An aspartate on one helix of the target, an LprI-like N-terminal domain-containing protein named after a lysozyme inhibitor, offers its negative charge to an arginine on a 68-residue minibinder. Around that pair lies a surface of acidic and polar side chains. Nothing here was tested at the bench: the structures and all effects on binding are a model's predictions.

The target sequence: MKSWLLVLALASLGAHAAEDGPTPCDNVDDSKASLACSAYNKKTAESELKDAYKDLLDRAKSNFSGEPAKQAKMKDLITAAQAQWEKTRDSDCTIETFEAKPGTPEFTTAQDDCIAQKSDERSEYLQTLANPGDEGDVPEQ

The starting binder: NDKKKLGAYERKYNIYMSNLALYLLLLKEGTEEGKKKAEVVFSPETRENFKEFLKEFKEFLKELKAKQ

This is the structural model for those sequences.
């Protein structure tokens, strides 16, 4: 029974508070519009991730003001972690879309959506690192 | 922070709605291949996750509006 999902979804989403004006996701009624929406989601999530990554580098630099060796070490660690994560993201999204046929709209939207979601998860995690007043030297279990 | 969370919620909502649109388009073809593809795009598990996500998103929007 799926018809109620359309009614609930339309009724429940009142505003695009994070965006000004129309987006490719406002009216998805064919596969071309779906592709445009998923590409937009990927683009905006990756832009937010670039901002979170830059903000993390800035925080790490600020935290170790006057300690250039620690600044360099933190920059190296953050840069290496991000590069490794990007490879892991691409591999994981390949696994998650394994049953979709390459060259189809279903495959492309699934890839773009996977990348968008994992990029948002990474952005959220990066925002937890190197914050002033946090004890960031406590190891994760 | 709330603005970045809103953006992430809206992207996830858009993903669900786009996949639902594809699901309906594939069912409308009326073929066995279309039905199989539709279930891959919007599985029963995905439908349950969508229902739970809508509850979370509605609660977040209520919290956000209450701060204004």

That pair is target Asp120 and binder Arg11, on the first of the binder's three helices. Each mutant is made from the best design so far and compared with it, and its mutations carry forward only if it ranks higher.

Problem: Binder Ile15 rests against target Asp113 and Gln117, while binder Lys58 has no lasting contact. Does Ile15Glu + Lys58Arg make the binder stickier?

Solution: No, it is predicted to be less sticky. The model finds no reliable placement for it. Repulsion between the glutamate and target Asp113 is plausible, though the two mutations cannot be judged separately.

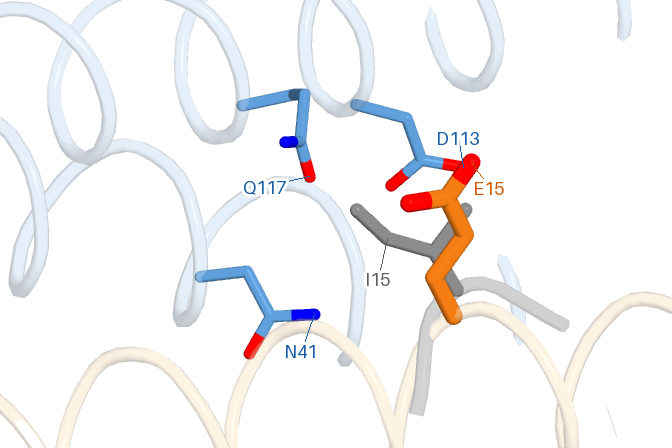
Ile15Glu near target Asn41, Asp113 and Gln117, with the old side chain in gray, the new one in orange and target residues in blue. In every panel, a dashed line is a polar contact in that particular model; a bond that most other predictions lack is treated as absent in the text.

Problem: Phe57, on the binder's third helix, leans on target Leu13. Would you expect Phe57Ile to destabilise the complex?

Solution: No, predicted stability stays about the same. The binder shifts and isoleucine finds no regular partner, suggesting that the aromatic contact is dispensable.

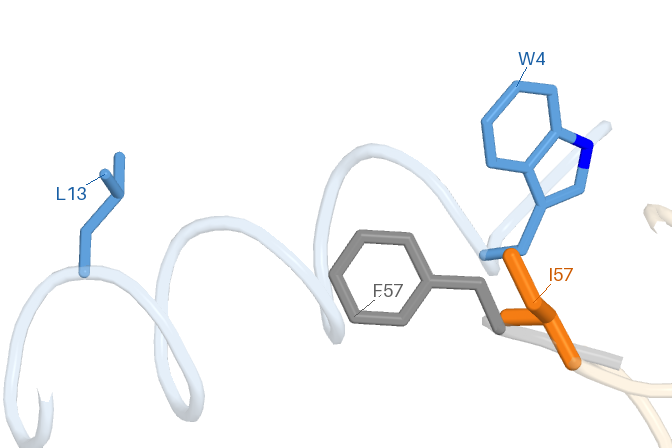
Phe57Ile with target Trp4 and Leu13.

Problem: Binder Lys51, also on the third helix, has no consistent contact with the target. How would Lys51Met change the interaction?

Solution: The model expects no real change. Methionine stays unengaged too. The binder moves, bringing its Leu20 to target Leu8 and its Phe42 and Arg47 to target Trp4, without evident benefit.

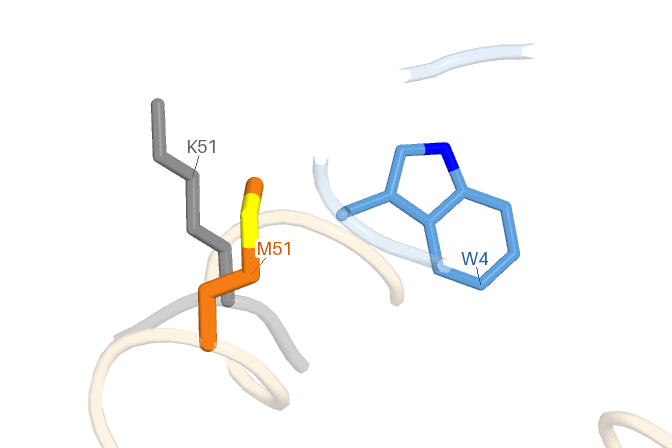
Lys51Met with target Trp4.

Problem: Binder Leu26, late in the first helix, just grazes target Glu106. Could Leu26Val weaken the interaction?

Solution: Unlikely; predicted binding stays similar. The binder resettles and the shorter valine makes no lasting contact, but there was probably little to lose.

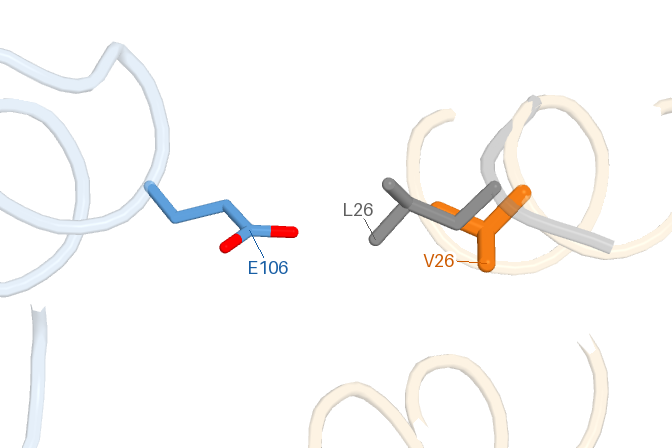
Leu26Val with target Glu106.

Problem: Binder Ile15 meets target Asp113 and Gln117 from the middle of the first helix. Which binds more tightly, the Ile15Pro mutant or the best design so far?

Solution: The best design so far, still the starting sequence, by a wide predicted margin. The mutant has no convincing docked position. Proline lacks the backbone hydrogen that holds a helix together, so it probably distorts the main binding surface.

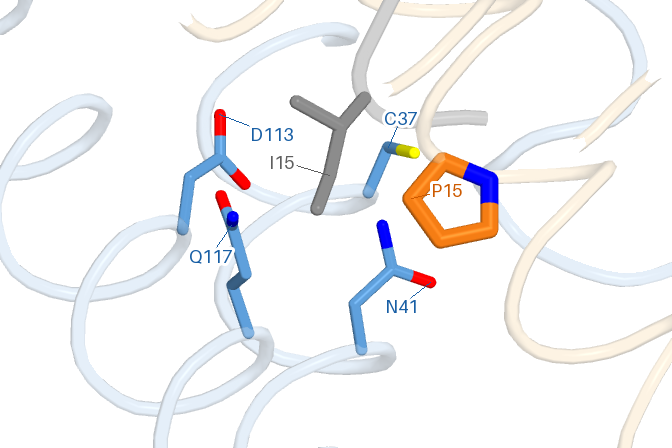
Ile15Pro with target Cys37, Asn41, Asp113 and Gln117.

Problem: Binder Leu25, on the first helix, lies against target Asp30. Does Leu25Asn make the binder stickier?

Solution: No, it is modelled as about equally sticky. Asparagine only brushes target Asp29. In the shifted complex, binder Tyr13 hydrogen-bonds to the backbone of target Ala11, and binder Leu20 and Arg47 reach target Leu8 and Trp4, perhaps offsetting the loss.

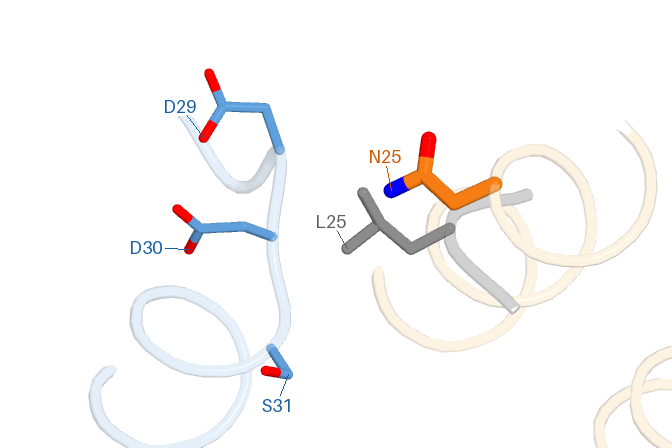
Leu25Asn with target Asp29, Asp30 and Ser31.

Problem: Binder Tyr13 skims target Leu10, and binder Ile15 sits against target Asp113 and Gln117. Would you expect Tyr13Glu + Ile15Val to destabilise the complex?

Solution: No, computed stability is much the same. Glutamate lightly touches target Leu13, Ala15 and His16, and the repositioned binder gains a hydrogen bond from its Asn14 to target Asn41. Valine keeps isoleucine's partners, which may explain the tolerance.

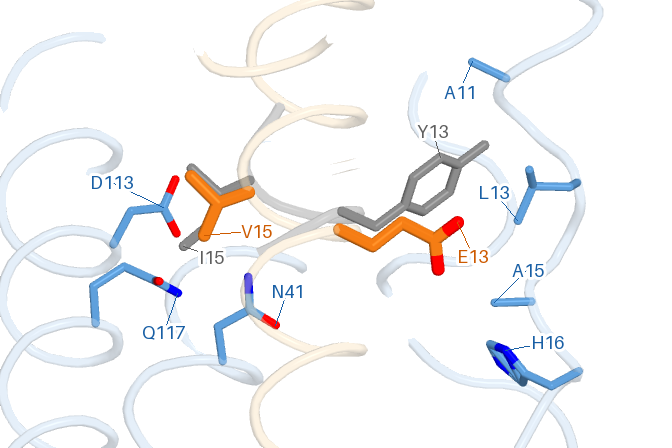
Tyr13Glu + Ile15Val with target residues including Leu13, His16, Asp113 and Gln117.

Problem: Binder Ser18 hydrogen-bonds to target Ser34, while Arg47, on the binder's third helix, has no regular partner. How would Ser18Gly + Arg47Glu change the interaction?

Solution: It is predicted to strengthen it, and both mutations carry forward. Glu47 forms a salt bridge with target Lys2, while Gly18 hardly meets target Ser34. The binder shifts: its Asn19 hydrogen-bonds to target Asp113, and its Leu20 and Ala21 settle on target Trp4 and Val28. The charge reversal suits a lysine partner, and glycine may allow a closer approach, but neither can take the credit from this comparison.

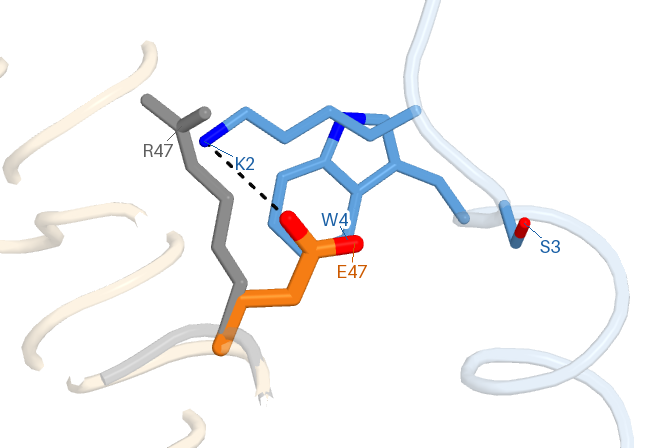
Arg47Glu with target Lys2, Ser3 and Trp4.

Problem: Binder Glu10 now lies along target Ala17 and Ala18, hydrogen-bonding to their backbone. Could Glu10Ala weaken the interaction?

Solution: Unlikely; it is expected to stay similar. Alanine keeps only a glancing contact with target Ala18, while binder Arg11 gains a hydrogen bond to the backbone of target Asn41. Bonds to that alanine-bearing loop may be worth little more than bonds to water.

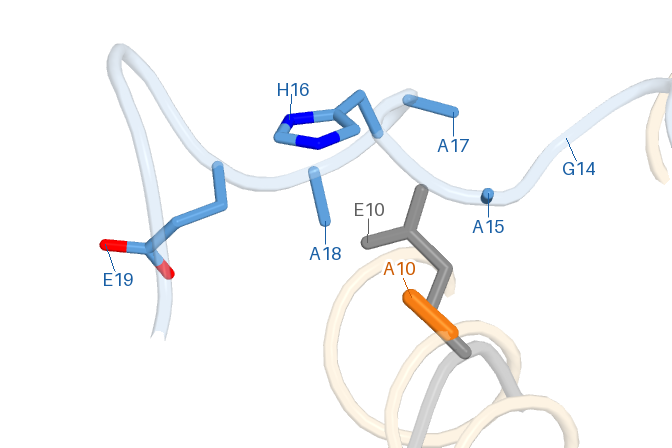
Glu10Ala with the target stretch from Gly14 to Glu19.

Problem: Binder Ile15 now contacts target Asn41, Asp113 and Gln117, and binder Leu26 grazes target Glu106. Which binds more tightly, Ile15Pro + Leu26Phe or the best design so far?

Solution: The best design so far is predicted to bind far more tightly. The mutant cannot be placed reliably. Proline was already very damaging alone, so a distorted helix is the likely cause, and phenylalanine's effect remains unknown.

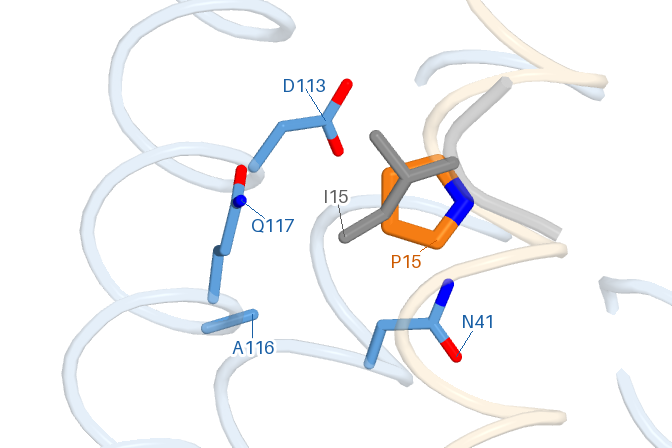
Ile15Pro with target Asn41, Asp113, Ala116 and Gln117.

Problem: Binder Leu20 presses on target Trp4, and binder Leu25 on target Asp29 and Asp30. Does Leu20Pro + Leu25Val make the binder stickier?

Solution: No, the model rates it less sticky. Proline still meets target Trp4 and valine keeps target Asp30, but the binder moves. Although its Asn14 gains a hydrogen bond to target Asn41, its Asn19 loses the one to target Asp113, and its Glu33 nears the similarly charged target Glu106. Both new residues suit helices less well than leucine, so either could contribute.

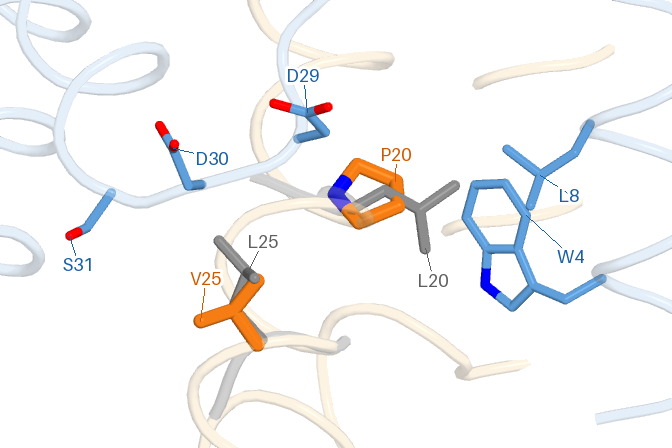
Leu20Pro + Leu25Val with target Trp4, Leu8, Asp29, Asp30 and Ser31.

Problem: Besides its salt bridge with target Asp120, binder Arg11 hydrogen-bonds to target Thr44 and lies across target Asn41 and Ala45. Would you expect Arg11Val to destabilise the complex?

Solution: Yes, the predicted destabilisation is large, and no trustworthy arrangement emerges. Valine has none of arginine's reach, charge or side-chain hydrogen bonding, so the mutation probably removes an anchor.

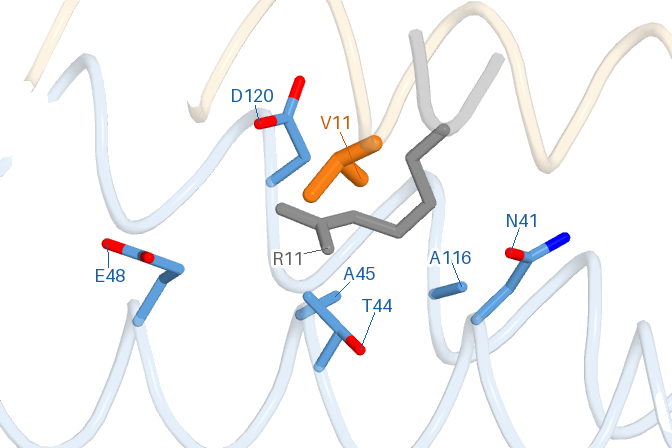
Arg11Val with target residues including Asn41, Thr44, Ala45 and Asp120.

Problem: Binder Asn19 hydrogen-bonds to target Asp113, while binder Phe57 currently has no lasting contact. How would Asn19Glu + Phe57Tyr change the interaction?

Solution: It is expected to weaken it. Tyrosine reaches target Leu13, and other contacts come and go, but Glu19 puts a negative charge beside target Asp113. Trading a hydrogen bond for repulsion is the likelier cause, although the mutations are not tested apart.

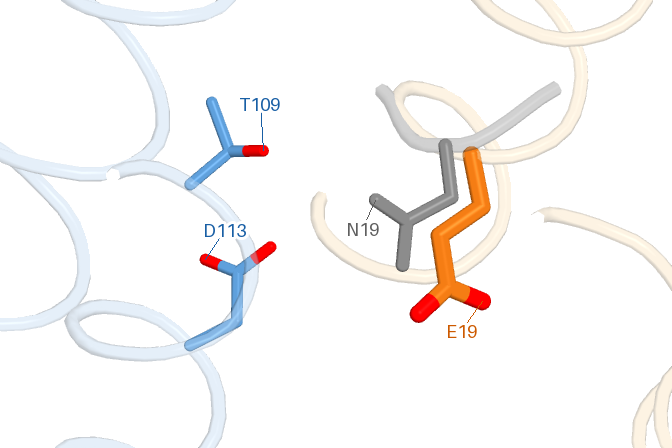
Asn19Glu with target Thr109 and Asp113.

Problem: Binder Glu47 holds a salt bridge with target Lys2. Could Glu47Asp weaken the interaction?

Solution: Yes, predicted binding is weaker. Aspartate has the same charge but is one carbon shorter, and apparently cannot reach the lysine. Binder Asn19 also loses its bond to target Asp113, and binder Ala21 leaves target Val28. This supports a role for Glu47 in the earlier gain.

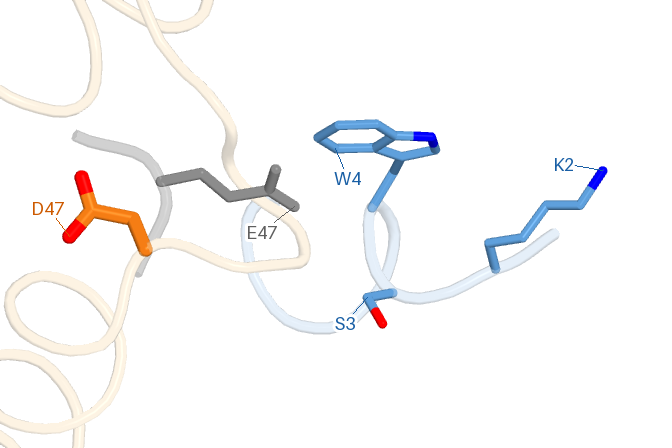
Glu47Asp with target Lys2, Ser3 and Trp4.

Problem: Binder Ile15 is nestled among target Asn41, Asp113 and Gln117. Which binds more tightly, Ile15Lys or the best design so far?

Solution: The mutant, according to the model, so Lys15 carries forward. It lies against target Asp113 and hydrogen-bonds to target Gln117. Binder Arg11 trades some packing for a backbone hydrogen bond to target Asn41, while binder Asn19 loses its bond to target Asp113. Lysine's long stem and positive tip probably suit this acidic, polar patch, though no salt bridge appears.

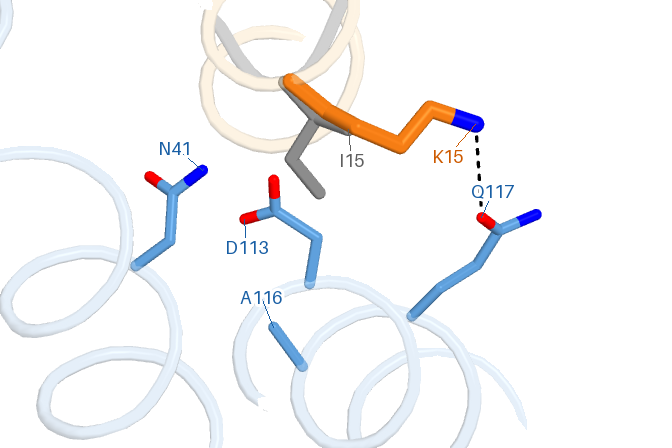
Ile15Lys with target Asn41, Asp113, Ala116 and Gln117.

Problem: Binder Asn14 tucks against target Cys25 and Cys37 and hydrogen-bonds to target Asn41. Does Asn14Gln make the binder stickier?

Solution: No, it is computed to be less sticky. Glutamine keeps the other partners but loses target Cys37. The binder shifts, and its Arg11 gains a salt bridge with target Glu48 while losing hydrogen bonds to target Asn41 and Thr44. The extra carbon seems to upset a close fit.

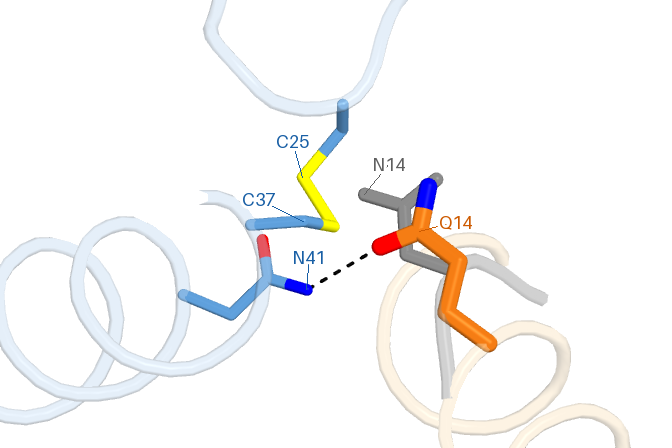
Asn14Gln with target Cys25, Cys37 and Asn41.

Problem: Lys37, on the binder's second helix, forms a salt bridge with target Glu106. Would you expect Lys37Arg to destabilise the complex?

Solution: No, the complex is predicted to be stabilised, and Arg37 is kept. The salt bridge survives, binder Leu22 now touches target Glu106, and binder Val40 meets target Glu99 and Ala100. Arginine's broader charged group may hold the glutamate in a way that lets its neighbours fit better.

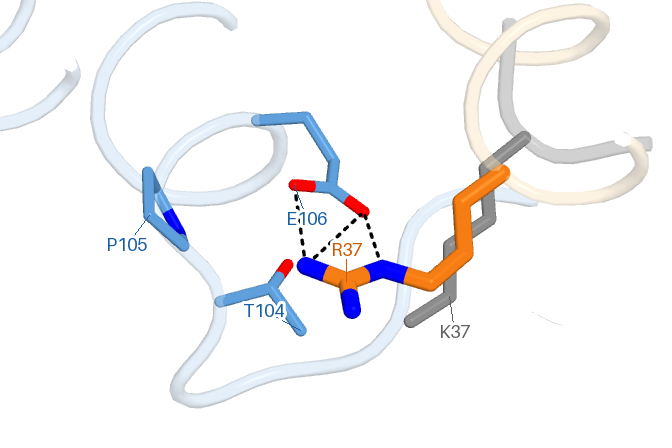
Lys37Arg with target Thr104, Pro105 and Glu106.

Problem: In this design, binder Lys15 rests on target Asp113. How would Lys15Ile change the interaction?

Solution: The model expects it to weaken. Isoleucine contacts target Asp113 and Gln117, but binder Arg11 and Asn14 lose hydrogen bonds to target Asn41, and Asn14 parts from target Cys37. Lysine again outranks isoleucine, perhaps through both its charge and the way it seats the helix.

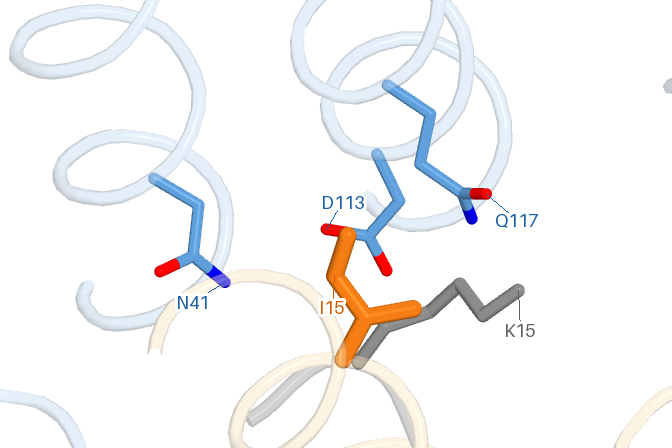
Lys15Ile with target Asn41, Asp113 and Gln117.

Problem: Binder Lys4 now only brushes target Glu48, Asp55 and Gln127, while binder Tyr23 leans on target Met1. Could Lys4Leu + Tyr23His weaken the interaction?

Solution: Unlikely; the prediction is about the same. Leucine fits against target Glu48, Ser123, Glu124 and Gln127, while histidine has no lasting partner. A gain and a loss may cancel, or neither position may matter much.

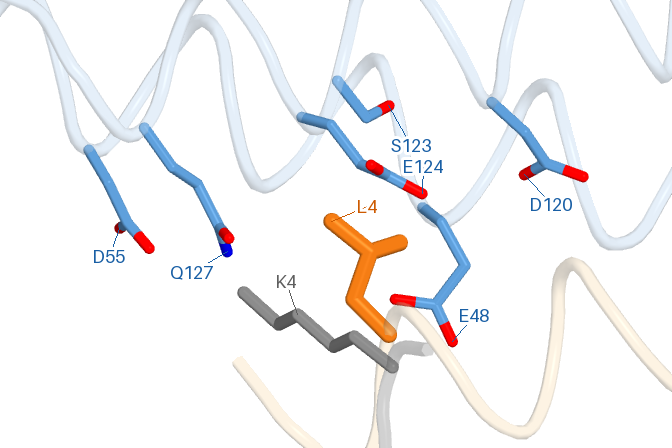
Lys4Leu with target residues including Glu48, Asp55, Ser123, Glu124 and Gln127.

The best design overall carries Ile15Lys + Ser18Gly + Lys37Arg + Arg47Glu. It ranks far above the start, and its interface is predicted with confidence.

Its sequence: NDKKKLGAYERKYNKYMGNLALYLLLLKEGTEEGKKRAEVVFSPETEENFKEFLKEFKEFLKELKAKQ

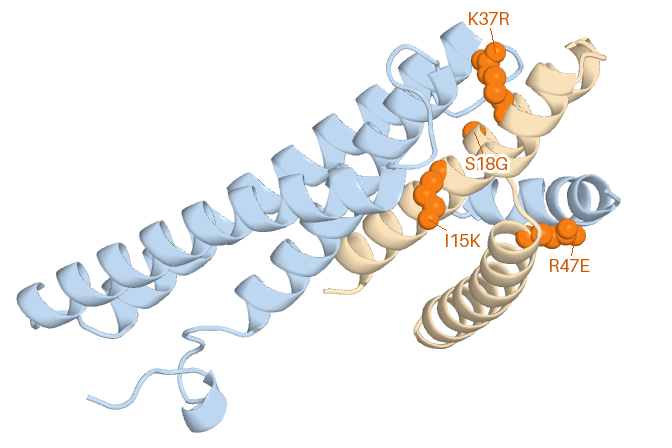
The whole final complex, with the target in pale blue, the binder in pale orange and the side chains that differ from the start as orange spheres.

So what does this target want? The predictions favor an intact first helix and positive side chains facing the target's acids: binder Arg11 at target Asp120, binder Lys15 beside target Asp113 and, from the second helix, binder Arg37 at target Glu106. Binder Ala21, Leu22 and Val40 add nonpolar packing nearby.

Length matters as well as charge. Binder position 14 favors asparagine over glutamine beside the target's cysteines. Position 47 favors glutamate over aspartate, although its salt bridge to target Lys2 is not a steady feature of the final complex. Glycine fits at binder position 18, but its own contribution is untested. Binder positions 10, 25, 26, 51 and 57 each tolerate a single substitution, so a visible contact is not always an important one.

The predictions argue most strongly against replacing the binder's Arg11 with a short nonpolar residue or putting proline at position 15. On the less direct evidence of paired mutations, they also discourage proline at binder position 20 and acidic side chains at 15 or 19, next to target Asp113.